Substitutions in a minibinder against a Roadblock/LAMTOR2 domain-containing protein

Target sequence, from the Roadblock/LAMTOR2 domain-containing protein of Thiosocius teredinicola: MNAKSNVKEVMNKKLKPILSELRNFSNDIEAAAVMSRDGINIASVMDDTVDPDRLGAMCASLLSLGDKTSAELKRGKLKQVLIEGEQGCILMVQIGQRAVLAVVSKPTSNLGMVFLEAKKTVKTIIDSKLI

Starting minibinder, 84 residues: DEVTFDEALFYARLERYTRRAQRRLPGVRVDPAEFELPPGFRYEPAIGARRAAEVDRELAEATSAEEAQRIIRRHFREAARRGQ

Structure prediction before any mutation:
């Protein structure tokens, strides 16, 4: 067995149960992923219709623009980005300085609960010391 | 053995570039076992983004699987050696 080819999968196996619990928290949550700030996907729970590499690239671009916008308008260190569309939301919450939790949800009157659960998931990941 | 997030990111990037190169040049083969990461290896997203742009530019000009393999190996060996 090639231990080096397995390294990414080991991390995926450790993170995926945490992401699954988040996705199972609510029928409104359609997908969750952990990636680096520059868009490298490490773990995800999502339908096969989503390309993790494309999602990562889009999130990295949004976070970069968010950083610049927050700095320009003197709002400080970026904490999160929310994209709210007619068919749901994409929430990007930073995990420390180098990683991001992305959550995709349906339209919901309970968006506050999605935010709360996403933040709990970030805390779980940080406390696990996986990142 | 414990796997760090930084190590996972190194190999995830390598896989992404190998797969991308394979789509254009099917003979590309780069084995992750070719790379030994030093203790304390740390992946920095800002450095990763810059290196990605360099690799993208060079791979766009590659015309053979051998050339693409050399490009990928050179960049990832340098990243591994520098602890970045």

The site comprises a helical stretch of the target bearing K4, V7, K8, V10 and M11, a nonpolar patch where M11 joins I42, A99 and I131, and a loop running from R37 to N41. Target D53 and R98 add charged groups. The binder meets this surface with its first helix, several loop residues and the start of its second helix. All structures and outcomes described here are computed, and none rests on a binding measurement. Each mutant is made from, and compared with, the best design so far, called the template.

1. The first mutant combines V3→F and R16→Y. Binder V3, in the N-terminal loop, rests against target V7 and V10, while R16, in helix 1, hydrogen-bonds to the backbone of target G39 and pairs with D53. Predicted affinity is essentially unchanged, and the starting design remains the template. F3 keeps only target V7, Y16 lies against target I40 and D53, and binder R13 gains a salt bridge to target D38. Gains and losses may roughly cancel.

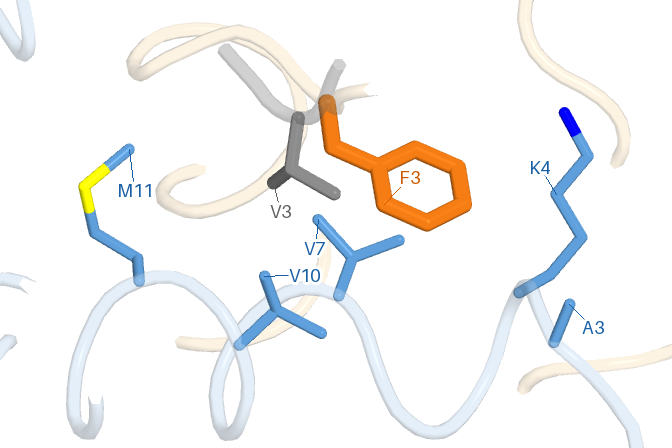
V3→F near target V7, V10 and M11, with the old side chain gray, the new one orange and target residues blue. These views use one predicted model apiece and draw its polar contacts as dashes; the text counts only contacts that most of the models share.

2. F5→L, R16→I, E36→D and Y43→R are made together. F5, in helix 1, sits among target M11, I42, A99 and I131, and R16 engages target G39 and D53. Loop residue E36 grazes target K4, and Y43 hydrogen-bonds to target D38 and, through the backbone, R98. Predicted affinity decreases sharply. The complex cannot be modelled reliably, so the new contacts are unknown, but a smaller side chain at position 5 and the loss of polar bonds could both contribute.

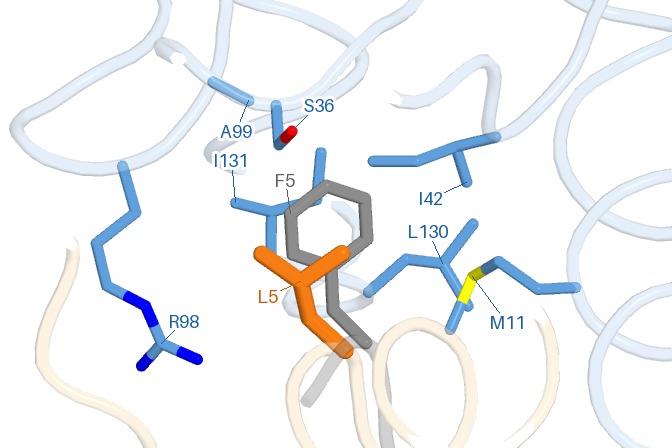
F5→L among target M11, I42, A99 and I131.

3. P38→E and E44→D alter the loop before helix 2, where P38 has no persistent target partner and E44 only brushes target R98. Predicted affinity holds level, and the template is retained. Neither new residue engages the target, which probably explains the tolerance.

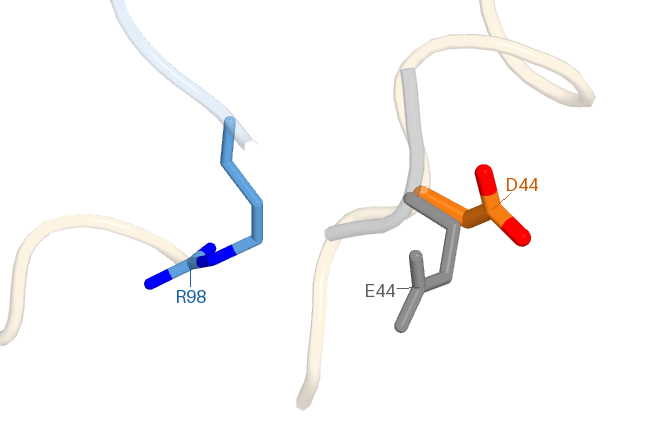
E44→D beside target R98.

4. F5→Q replaces the ring on the target's nonpolar patch, and E44→S removes the acid at the fringe of target R98. The result is a large decrease in predicted affinity, with no dependable binding geometry. Since position 44 has little contact to lose, the likelier cause is a polar amide facing a hydrophobic surface.

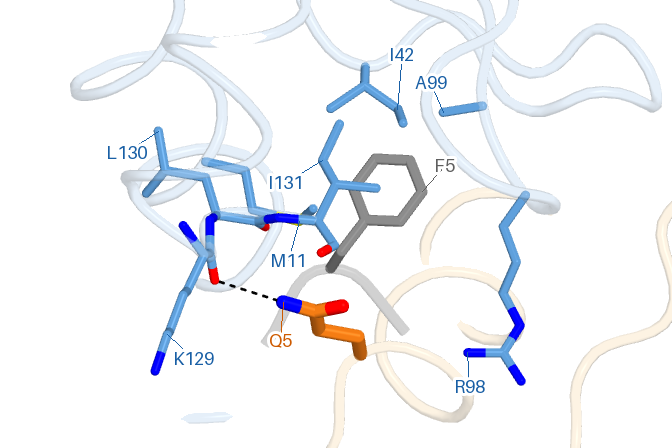
F5→Q with target M11, I42, A99 and I131.

5. F5→R is paired with A12→G, both in helix 1. F5 covers the patch around target M11 and I42, and A12 touches target K8. Predicted affinity decreases steeply, and the binder's placement becomes uncertain. Burying a charge among nonpolar groups is generally costly, and glycine may also loosen the helix.

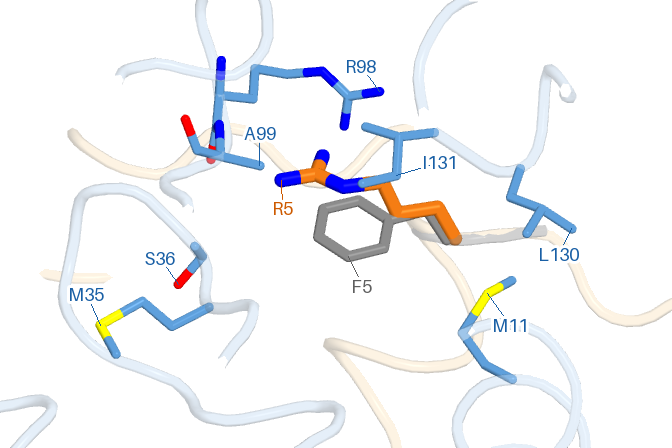
F5→R, overlaid on the template's pose, with target M11, R98, A99 and I131.

6. This mutant carries D31→V and A49→P. Loop residue D31 hydrogen-bonds to target N2, and A49, in helix 2, lightly meets target D38. Predicted affinity decreases. Neither replacement holds a target contact, and binder Y43 loses its hydrogen bond and packing with target D38, although binder R13 gains a salt bridge there. Proline may distort helix 2 and shift the preceding loop, adding to the loss at position 31.

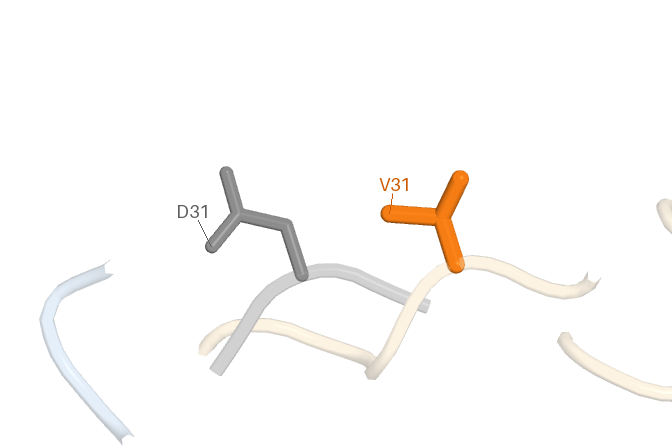
D31→V, with the template overlaid on the mutant's pose and no target residue near enough to draw.

7. A12→R enlarges the residue against target K8, while R42→M removes a positive loop charge close to target R98. A decrease in predicted affinity follows. R12 hydrogen-bonds to the backbone of target K8 and I42, but binder Y43 loses its backbone bond to target R98, and binder P45 leaves target R37 and D38. The new bonds and the relief of repulsion apparently do not repay these losses.

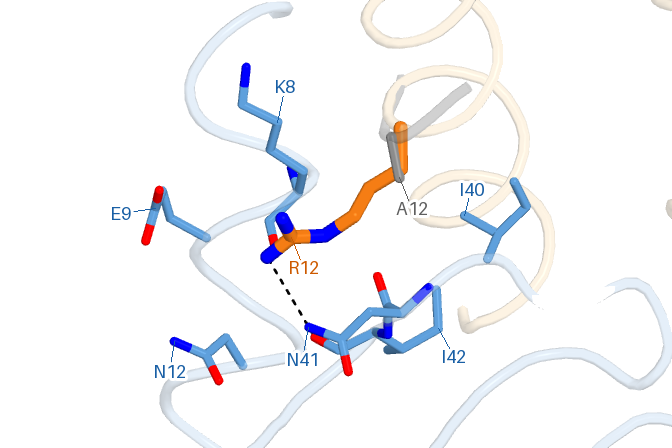
A12→R near target K8, I40, N41 and I42.

8. E2→D and P38→E in loops, Y17→M in helix 1 and R70→E in helix 3 all replace residues without a lasting target contact. Predicted affinity increases, and the mutant becomes the template with all four substitutions. The new residues also stay clear of the target, so contacts do not explain the gain.

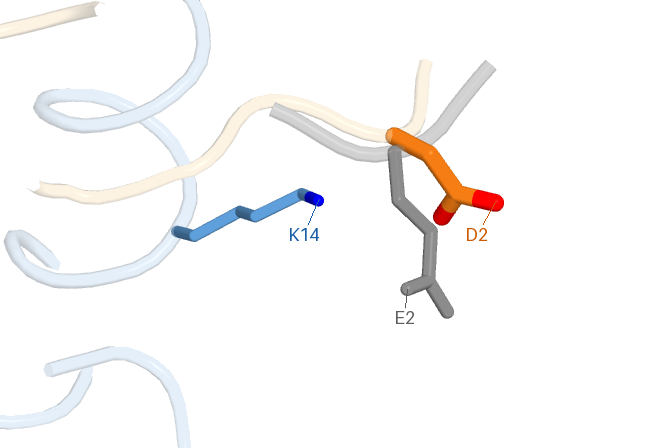
E2→D with target K14.

9. F5→W and R16→E change helix 1. In this template F5 lies on target M11, I42, A99 and I131, and R16 leans on target D53. Predicted affinity increases, and both substitutions are carried forward. W5 keeps the partners of phenylalanine and also reaches target V34, M35 and S36. E16 places a negative charge near target D53, while binder R13 gains a salt bridge to target D38. The larger indole probably fills the patch better and outweighs the repulsion, though the substitutions are not tested separately.

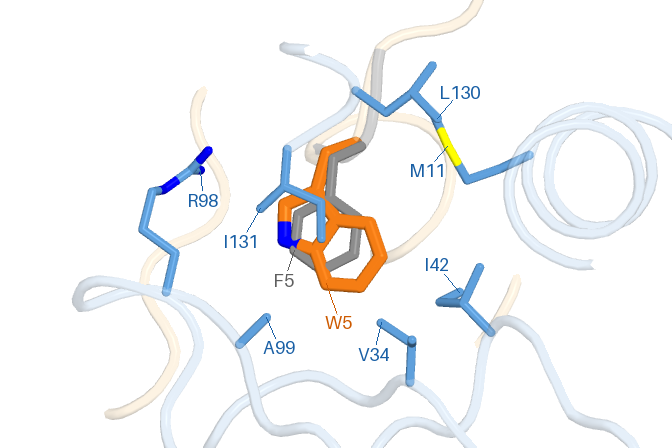
F5→W among target M11, V34, I42, A99 and I131.

10. T4→S, E7→G, P32→K and A49→E are combined. Binder T4, E7 and A49 skim target M11, V7 and D38, respectively, and loop residue P32 rests on target K4. Here predicted affinity decreases. K32 forms a salt bridge with target E9 and a hydrogen bond to the backbone of target S5, but binder V3 loses target V7 and binder P45 loses target R37. A glycine in helix 1, or an acid at a position bordering target D38, may cost more than the lysine adds.

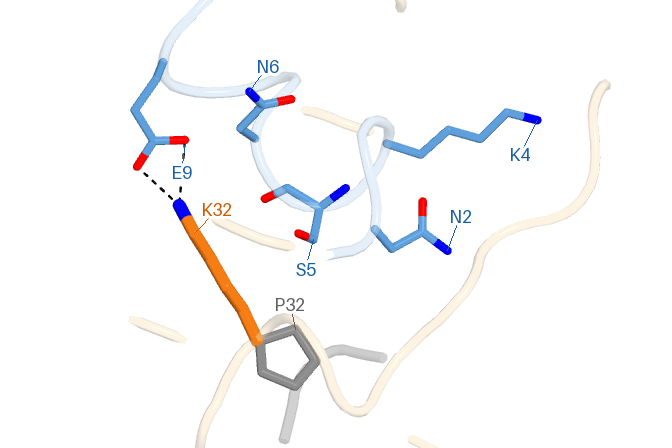
P32→K near target K4, S5 and E9.

11. V3→L lengthens the side chain on target V7 and V10, and R42→H replaces the arginine near target R98. The mutant shows decreased predicted affinity. L3 touches target A3 and V7 but not V10, H42 scarcely reaches target R98, and binder A12 loses target K8. Leucine may fit the target helix less well than valine, or R42 may be useful despite its charge.

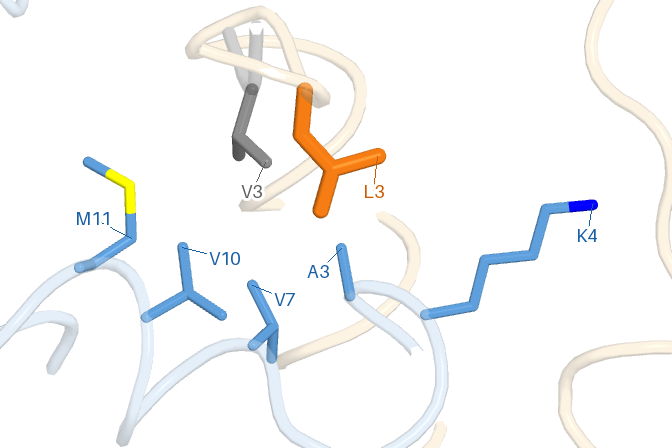
V3→L beside target A3, V7 and V10.

12. A8→L, A12→I and R13→A in helix 1 accompany R42→K. A8 touches target M11, A12 touches target K8, R13 pairs with target D38 and lies on I40, and R42 is near target R98. Predicted affinity decreases greatly, and no trustworthy model of the complex emerges. Bulky groups replacing the alanines could hold the helix away from the target, and shortening R13 removes its capacity for a salt bridge.

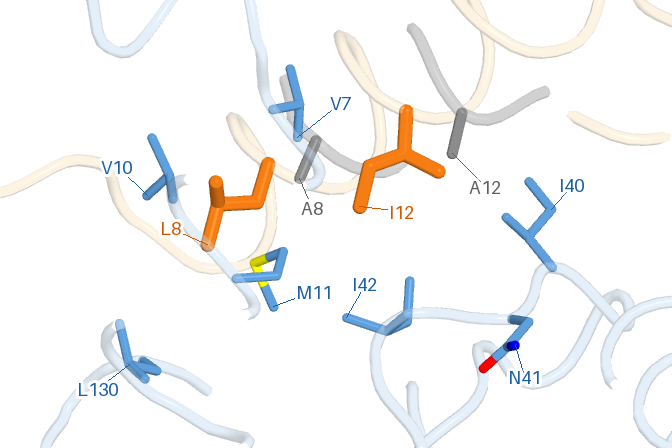
A8→L and A12→I with target V7, M11, I40 and I42.

13. D6→R and R19→D reverse two charges in helix 1, where D6 forms a salt bridge with target R98 and R19 with target D53. Predicted affinity decreases by a wide margin. The binding arrangement is unresolved, but in the template's geometry each substitution would turn an attraction into a repulsion.

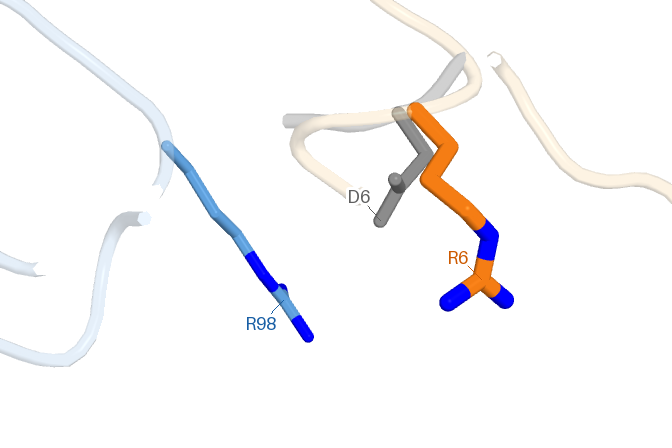
D6→R beside target R98.

14. E16→R restores the original residue in place of the acid against target D53, and A52→S changes a helix 2 position with no regular target partner. Predicted affinity increases, and both substitutions enter the template. R16 lies against target D53 without a defined salt bridge. Some contacts lapse, including that of binder R13 with target D38, so relief of charge repulsion is the plausible explanation, although a contribution from S52 cannot be excluded.

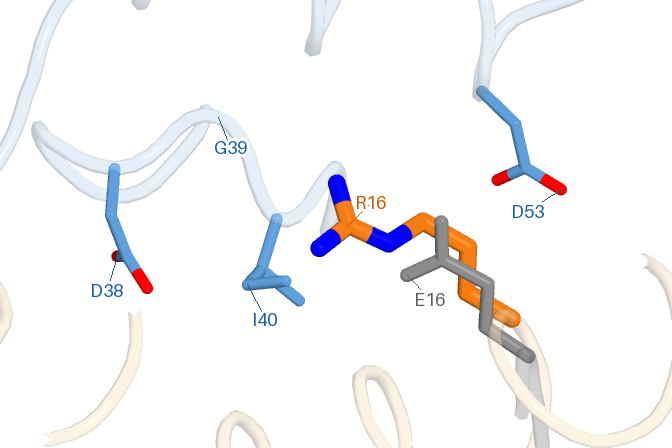
E16→R near target D38, G39, I40 and D53.

15. V3→M, R19→H, D31→P and P45→N are introduced together. V3 now contacts target V7, V10 and M11, R19 pairs with target D53, D31 has no stable partner, and P45, in helix 2, sits against target R37 and D38. There is a large decrease in predicted affinity. M3 retains target V7 and V10, while H19, P31 and N45 hold no target contact. Losing both the salt bridge and the proline's grip on the target loop is the likely cause.

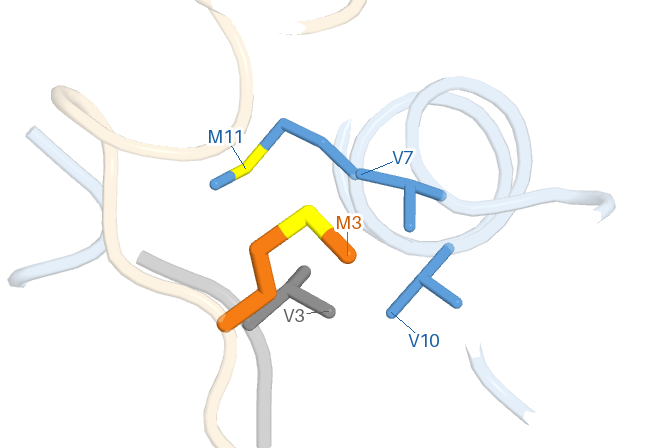
V3→M with target V7, V10 and M11.

16. This mutant carries A12→G, R20→P, A33→Q and A49→G. A12 touches target K8, R20 in helix 1 has no consistent partner, loop residue A33 grazes target K4, and A49 makes a backbone hydrogen bond to target D38. Predicted affinity decreases. Q33 gains packing against target N2 and K4, but both glycines make only faint contact, and binder P45 loses target R37. Glycine and proline probably also destabilize the helices.

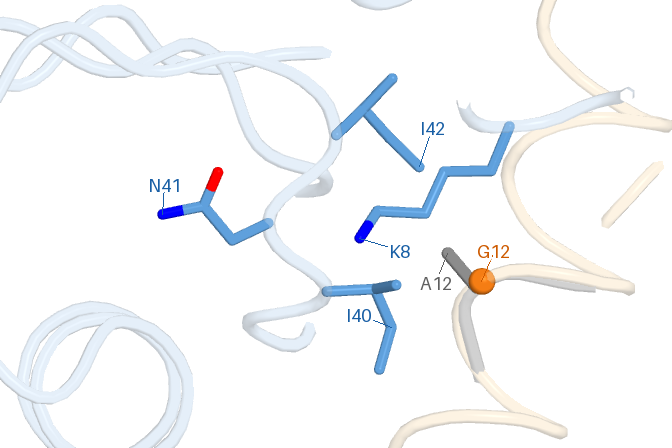
A12→G near target K8, I40 and I42.

The best design overall is mutant 14, with a predicted affinity far above that of the starting design. It carries E2→D, F5→W, Y17→M, P38→E, A52→S and R70→E, with position 16 returned to arginine.

Final sequence: DDVTWDEALFYARLERMTRRAQRRLPGVRVDPAEFELEPGFRYEPAIGARRSAEVDRELAEATSAEEAQEIIRRHFREAARRGQ

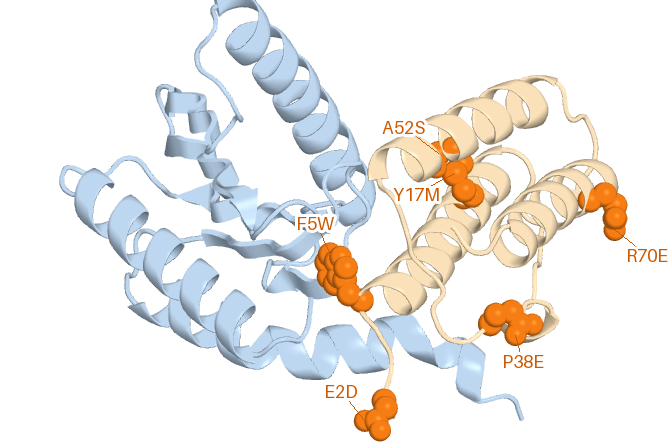
The whole final complex, with the target pale blue, the binder pale orange and side chains that differ from the start as orange spheres.

The predictions favor an interface carried by helix 1, with a large aromatic residue at binder position 5. Tryptophan there spans target V34, M35, I42, A99 and I131, whereas every mutant with leucine, glutamine or arginine fares far worse, each alongside other substitutions. The best design surrounds it with compact nonpolar residues: V3 on target V7, V10 and M11, L9 on target S36, I40 and I42, and alanines at 8 and 12 against the target helix.

Around this core, the predictions favor complementary charge, with binder D6 facing target R98, R16 and R19 facing target D53, and R23 facing target D51. They also favor keeping binder Y43, P45 and A49 against the target loop at R37 and D38. Because substitutions are always made in groups, these preferences are inferred. On that basis, the changes to avoid are reversed salt bridges, bulky residues at 8 and 12, and new glycines or prolines within the helices. Added peripheral contacts do not by themselves ensure higher predicted affinity, and no mutant that replaces binder R42 improves on its template, despite the nearby positive charge of target R98.